User: The target is a DUF4262 domain-containing protein from Pseudonocardiaceae.

Target sequence: MADGYPDLRIDRYVTVVQGDQHHQARLRGWLDGHDGTRPIYRLELLTSQGTYGGPYTATGPDMFEALVRLRRQLEPEGLRIAIQGSRRDAYPSGMARDMGGGERVYVLRPGRTARRDDLVDTFAEAPPDQLATVDEQRTFWEAWLKEADKA

Starting minibinder sequence: SRERARRIKRELFEEFRRRARALGFDDLEEVDDFFLVMMDLRILPNPEEVENNEELLREIFEKVFEAFIREMRRR

The two are predicted to dock like this:
Amino acid sequence: MADGYPDLRIDRYVTVVQGDQHHQARLRGWLDGHDGTRPIYRLELLTSQGTYGGPYTATGPDMFEALVRLRRQLEPEGLRIAIQGSRRDAYPSGMARDMGGGERVYVLRPGRTARRDDLVDTFAEAPPDQLATVDEQRTFWEAWLKEADKA
Amino acid sequence: SRERARRIKRELFEEFRRRARALGFDDLEEVDDFFLVMMDLRILPNPEEVENNEELLREIFEKVFEAFIREMRRR
């Protein structure tokens, strides 16, 4: 634990949803080194829920990809994290991933351009009824991009 | 080429922060969000085309920084 947290960028309580049950868990995130020039971001979800009884963890080249990989471990357990980065209608741009580390996402409106007010913290709380699977979220983003390309 | 594009974007982000800080703007969250959104407004209509063109990214960066200065002077 201490060796894994030299510079925490994320340390907050989040709601974890399982069916109609809601439970608090602790989400930690940090830059865990580099693979060459590529950063290794790590997320750790400390929850009493799930099969293992220990923390879920994942890494990625940005925090959003780490979150995606974390969510893919949680989905088969029926666990979802109620944060903005897990919303059906939220996604980071390439700029948000590459320069911002994936800590910001846009909440997207079909047929409308991205705006400053639409940019939110990936790890801020979100309503449970806005959550979706990783694949549903990506499908929404790709559809939104196709409409933006036409404009 | 994707790794090069990523490196250029990070370079431009660090440069934007440095220029803003040199002018006395110390709210880094506001500075970062402005840069991100204003770059995205010009990238997202054609992300593959723009992100693969270093010269265009740098041109957009300069326009975005000029817009930042105008916004800050309005305050």

Advisor: Every structure and effect described here comes from a computed prediction of the interface, not from measurement.

User: Summarise the predicted consequence of the binder edit L36Y.

Advisor: Greatly reduced binding is predicted. Leu36, on the binder's second helix, nestles among the target's Met95, Ala96, Met99 and Leu119. With tyrosine there, the binder cannot be placed reliably, perhaps because this greasy patch has no room for a rigid ring with a polar tip. The start remains the working design.

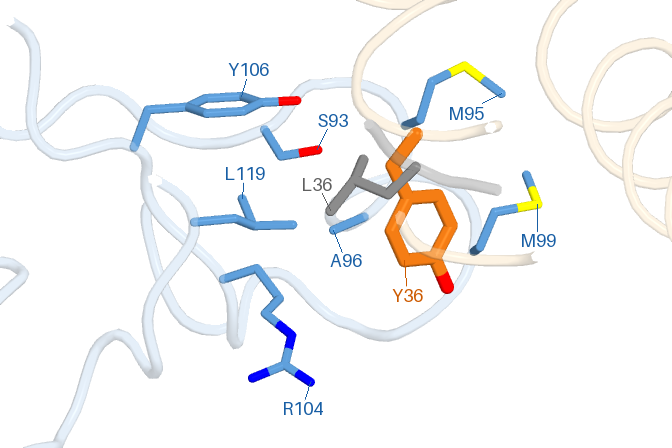
L36Y near target Met95, Ala96, Met99 and Leu119, with the old side chain gray, the new one orange and target residues blue. In every panel, a dashed line is a polar contact in that particular model; only those that persist from model to model count as bonds in the text.

User: Compared with the working design, does L36W improve predicted binding?

Advisor: No, predicted binding declines sharply. Tryptophan is more hydrophobic than tyrosine, yet it too leaves the complex uncertain. Together, these edits suggest that leucine's size and shape matter in the space beside target Met95 and Met99.

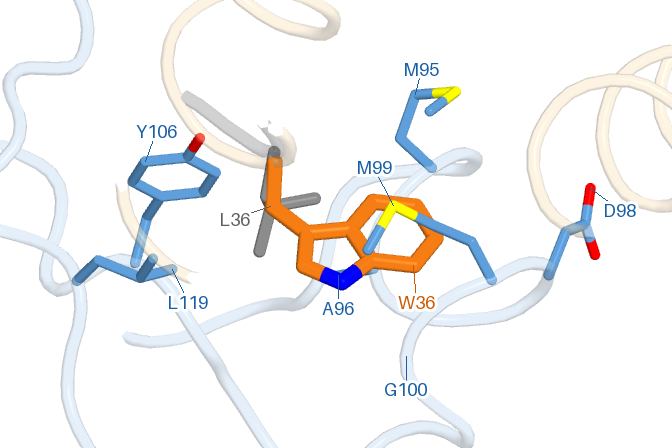
L36W overlaid on the earlier pose, with target Met95, Ala96, Met99 and Leu119.

User: What happens to binding in the D40W variant?

Advisor: It is expected to go down a long way. Binder Asp40, on the second helix, hydrogen-bonds to target Ser93 and Tyr106 and rests against Met95 and Tyr106. Tryptophan gives no dependable bound arrangement, plausibly because it adds bulk while removing the oxygens that accept those bonds.

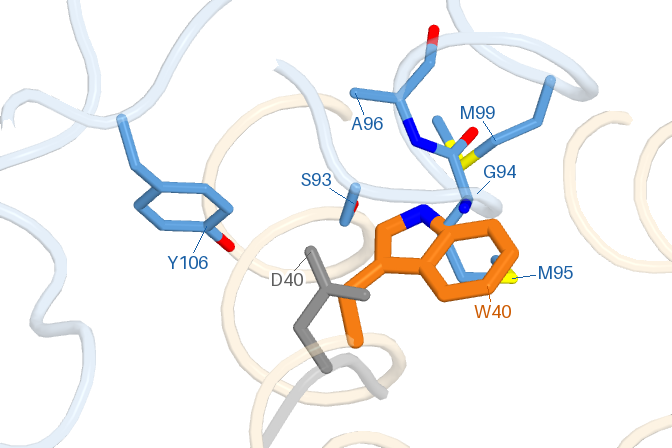
D40W overlaid on the earlier pose, with target Ser93, Met95 and Tyr106.

User: What is your verdict on D40V: a help, a hindrance, or neither?

Advisor: A major hindrance, as modelled. Valine is close to aspartate in size, but the binder again finds no clear position. Crowding alone therefore seems an unlikely explanation, and losing the hydrogen bonds to target Ser93 and Tyr106 would fit both edits.

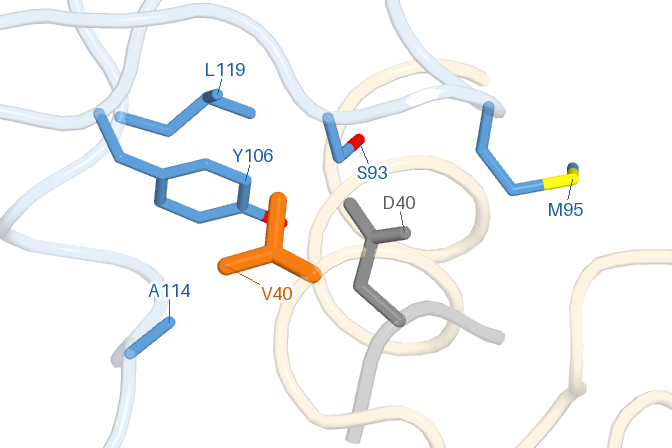
D40V overlaid on the earlier pose, with target Ser93, Met95 and Tyr106.

User: Does D33E strengthen how the binder holds onto the target?

Advisor: Yes, it strengthens predicted binding. Binder Asp33, on the second helix, forms a salt bridge with target Arg104. Glutamate keeps it and also pairs with target Arg116, probably helped by its longer reach. Elsewhere, binder Pro47 meets target Leu145, while binder Leu36 and Leu44 lose touch with target Leu119 and Trp144, respectively. D33E joins the working design.

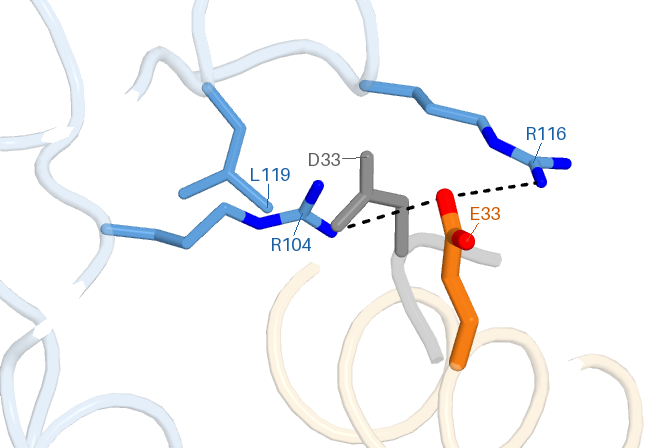
D33E with target Arg104, Arg116 and Leu119.

User: Does the E3Y variant outperform the working design?

Advisor: No, they are predicted to perform alike. Glu3, on the binder's first helix, makes a salt bridge with target Arg38, whereas tyrosine finds no lasting partner. Binder Leu44 meanwhile regains target Trp144. That salt bridge looks dispensable, but the edit is not carried forward.

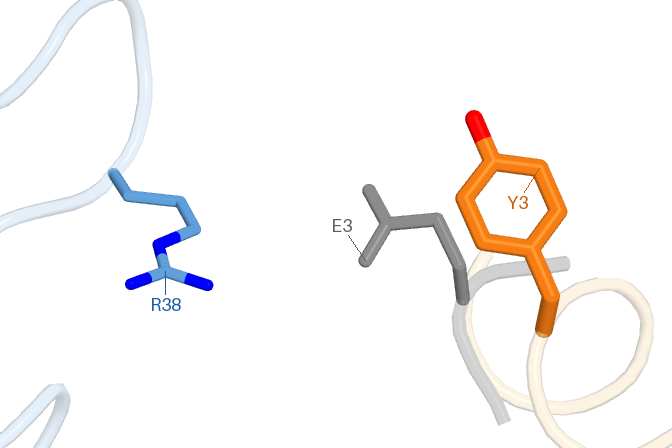
E3Y with target Arg38.

User: Sum up what R10L means for binding.

Advisor: Enhanced binding is predicted. Binder Arg10, on the first helix, lies against target Met99, and leucine does the same. The partner is unchanged, so the benefit may come from offering methionine a wholly nonpolar neighbour in place of a charged one. The working design now carries D33E and R10L.

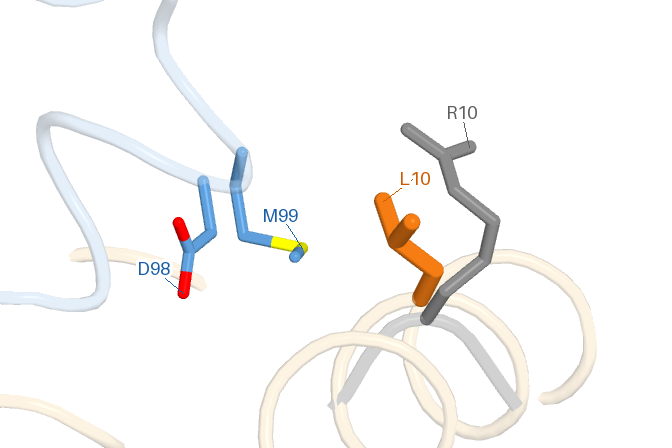
R10L with target Asp98 and Met99.

User: Against that working design, does K9Y improve binding?

Advisor: No, computed binding declines steeply. Lys9, on the binder's first helix, leans on target Met95 and Asp98 and forms a salt bridge with the latter. The tyrosine variant has no trustworthy placement. Lysine's flexible carbon chain and positive tip seem well matched to a spot where a methionine sits beside an acid.

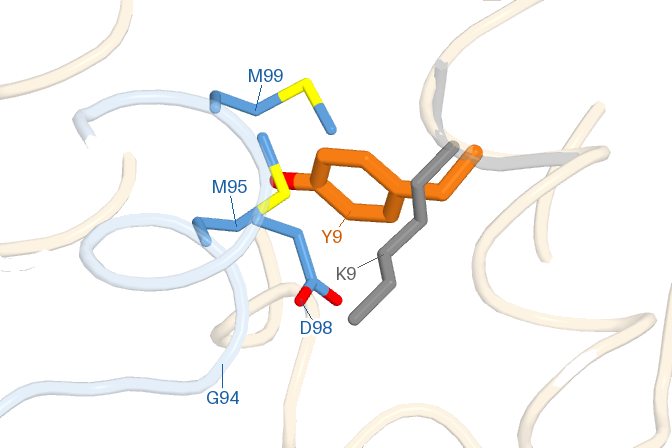
K9Y overlaid on the earlier pose, with target Met95 and Asp98.

User: What happens to binding with V37A?

Advisor: It likely goes down, according to the prediction. Binder Val37, on the second helix, touches target Arg116, as does alanine. Binder Leu36 even gains contact with target Ala96, Met99 and Leu119, so the contacts do not readily explain the loss. Alanine may simply cover less of the arginine. Val37 stays.

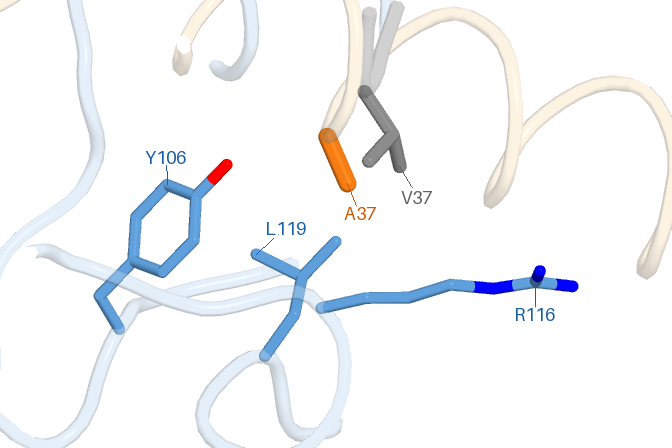
V37A with target Tyr106, Arg116 and Leu119.

User: Is K9V a help, a hindrance, or neither?

Advisor: A severe hindrance in the prediction. Binder Lys9's contacts with target Met95 and Asp98 give way to an unresolved complex. Neither small valine nor large tyrosine can form the salt bridge to Asp98, which points to the missing charge as a shared cause.

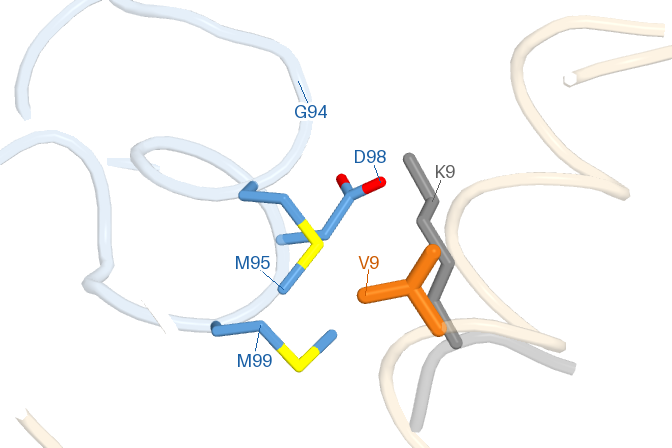
K9V overlaid on the earlier pose, with target Met95 and Asp98.

User: Does M39I strengthen the binder's hold?

Advisor: No, modelled binding gets much weaker. Met39, on the binder's second helix, presses against target Met95, and isoleucine yields no convincing complex. Isoleucine branches next to the backbone and may be unable to follow the contour that a flexible methionine can.

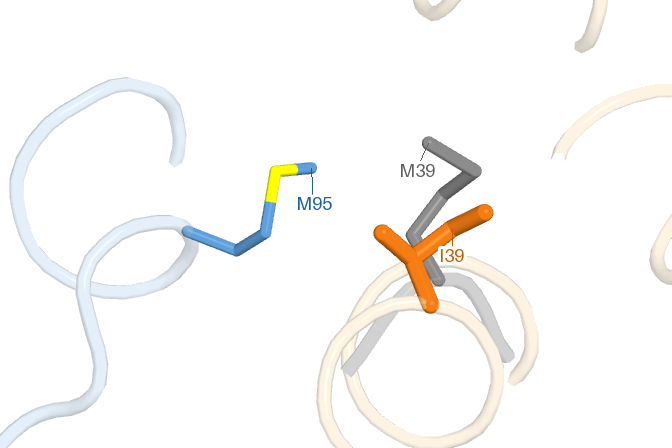
M39I with target Met95.

User: Does M39L outperform the working design?

Advisor: No, it is predicted to underperform by a wide margin. Leucine suits helices better than isoleucine does, yet the binder's position is again uncertain. The contact with target Met95 appears to need methionine's long, unbranched shape as well as its hydrophobicity.

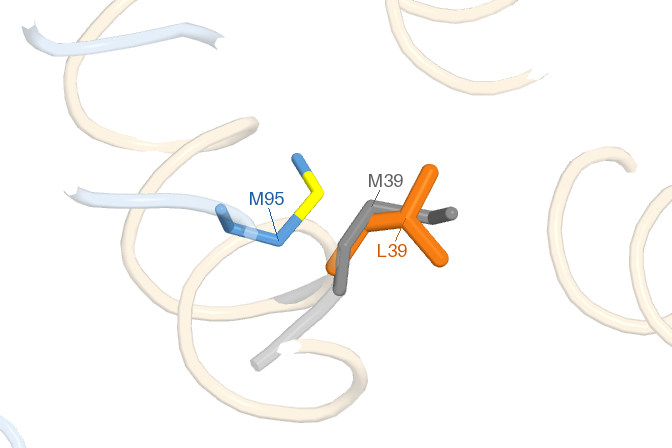
M39L overlaid on the earlier pose, with target Met95.

User: Summarise the binding consequence of L44W.

Advisor: Much reduced binding is expected. In the working design, Leu44 of the second helix sits against target Ser93 and Tyr106. With tryptophan, no reliable docking emerges. Its broad double ring may be too large for the space leucine occupies.

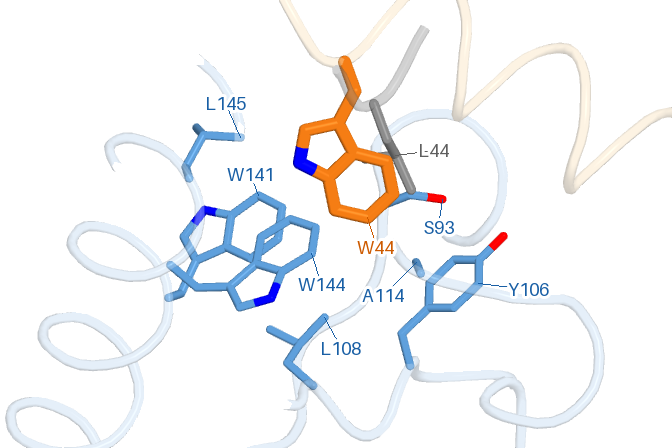
L44W with target Ser93, Tyr106, Trp141 and Trp144.

User: Compared with the working design, does R42H improve binding?

Advisor: Yes, predicted binding improves. Neither arginine nor histidine at this position on the binder's second helix keeps a steady contact with the target. Binder Leu36 picks up target Ala96, but the contacts offer no clear explanation, and the effect may be indirect. R42H joins D33E and R10L in the working design.

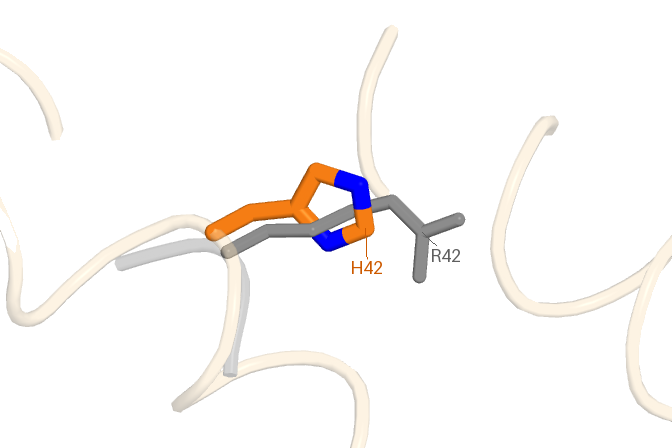
R42H, with no target residue close enough to be drawn.

User: What happens to binding in the I43W variant?

Advisor: It is predicted to fall a great deal. Ile43, on the binder's second helix, is among the side chains gathered around target Met95. Tryptophan leaves the binding arrangement in doubt, possibly because it crowds that closely fitted cluster.

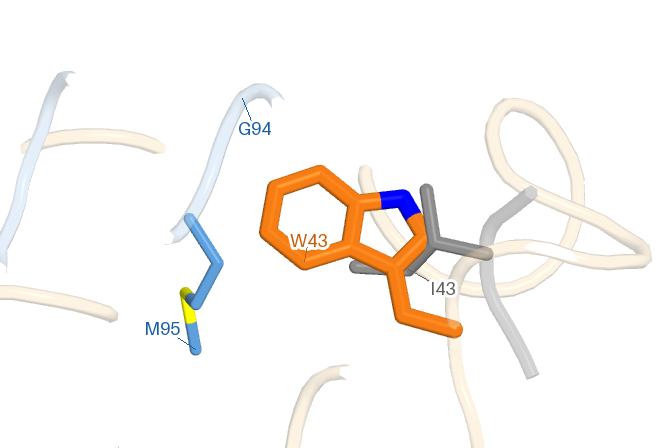
I43W with target Gly94 and Met95.

User: What is your verdict on L44Y in this round?

Advisor: A large hindrance to computed binding. Binder Leu44 now rests on target Ser93 and Trp144, and the tyrosine variant cannot be positioned with confidence. Both aromatic replacements fare poorly despite the target's nearby rings, suggesting that a compact aliphatic side chain fits better.

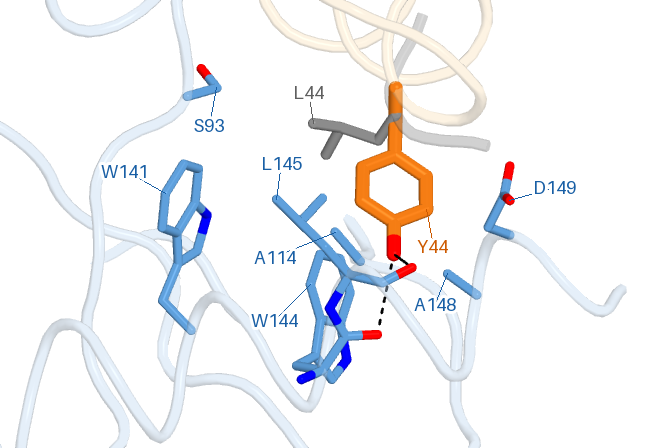
L44Y with target Ser93, Trp141, Trp144 and Leu145.

User: Does E33G strengthen the hold on the target?

Advisor: No, predicted binding gets weaker. At this stage binder Glu33 pairs only with target Arg104. Glycine gives up that salt bridge and merely grazes target Arg116. The lost charge is a likely cause, and glycine may also loosen the helix. Glu33 stays.

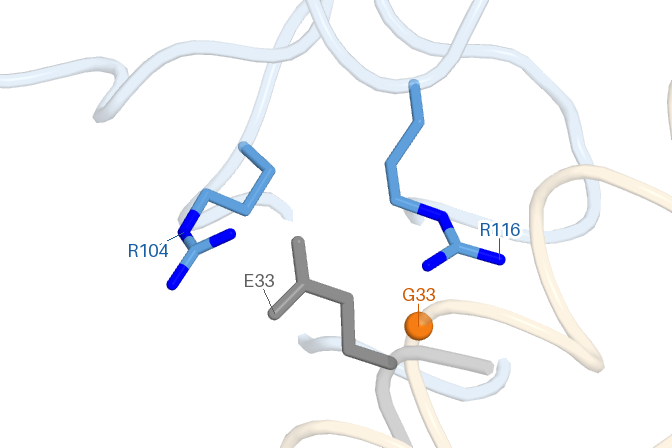
E33G with target Arg104 and Arg116.

User: Does F34D outperform the working design?

Advisor: No, it underperforms heavily in the prediction. Phe34, on the binder's second helix, has no persistent target contact. Aspartate gains a salt bridge to target Arg116, but neighbouring binder Phe35 loses its contact with target Met95. Phe34 may support the binder's own structure in a way that a new charge pair cannot make up for.

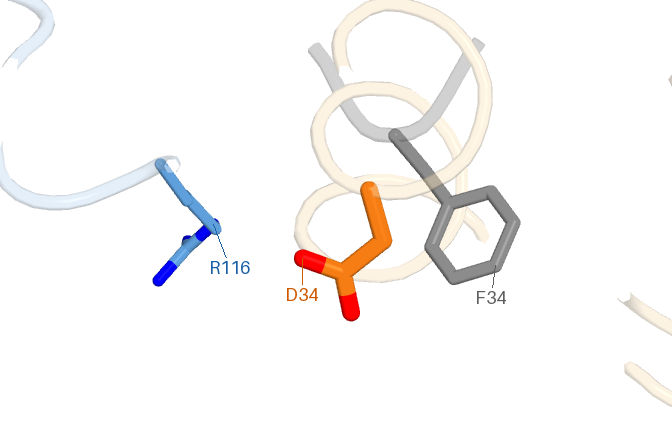
F34D with target Arg116.

User: Sum up the effect of D40F on binding.

Advisor: Strongly reduced binding is predicted. Phenylalanine cannot reproduce binder Asp40's hydrogen bonds to target Ser93 and Tyr106, and no well-defined complex results. As in the tryptophan and valine rounds, the likely problem is that these target hydroxyls lose their polar partner.

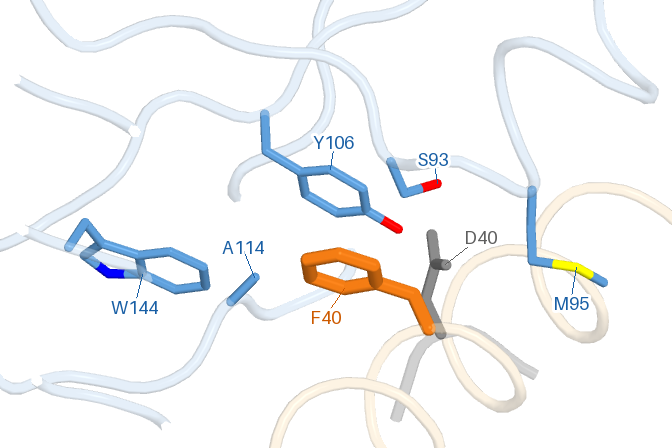
D40F with target Ser93, Met95 and Tyr106.

User: Which design is best overall, and what does this target want from a binder?

Advisor: The best carries R10L, D33E and R42H, and is predicted to bind far better than the start.

Final sequence: SRERARRIKLELFEEFRRRARALGFDDLEEVDEFFLVMMDLHILPNPEEVENNEELLREIFEKVFEAFIREMRRR

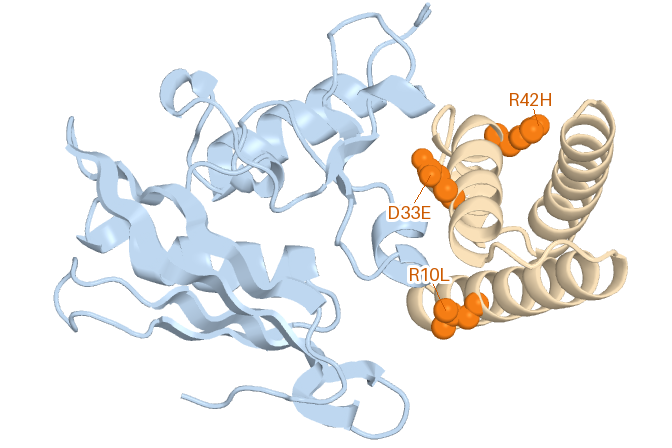
The whole final complex, with the target pale blue, the binder pale orange and the side chains changed by R10L, D33E and R42H as orange spheres.

The predictions favor a closely fitted nonpolar surface around the target's helical Met95 and Met99. Binder Phe35, Leu36, Met39 and Ile43 gather around Met95, while binder Phe13 and Phe35 cover Met99. Binder position 39 does best with unbranched methionine, and position 10 does better with leucine than with arginine. Further along, binder Leu44 meets target Ser93 and Trp144, and binder Pro47 meets target Leu145.

Around that surface, they favor specific polar partners: binder Asp40 for target Ser93 and Tyr106, positive binder Arg6 and Lys9 for target Asp98, and glutamate at binder position 33 for target Arg104. Binder Val37 is preferred to alanine against target Arg116, and binder His42 is favored for reasons the contacts leave open.

They argue against large aromatics at binder positions 36, 43 and 44, branched replacements for Met39, hydrophobic replacements for Asp40, and removing the charge of Lys9 or Glu33. They also favor keeping binder Phe34 over trading it for a salt bridge, even though it makes no steady contact with the target.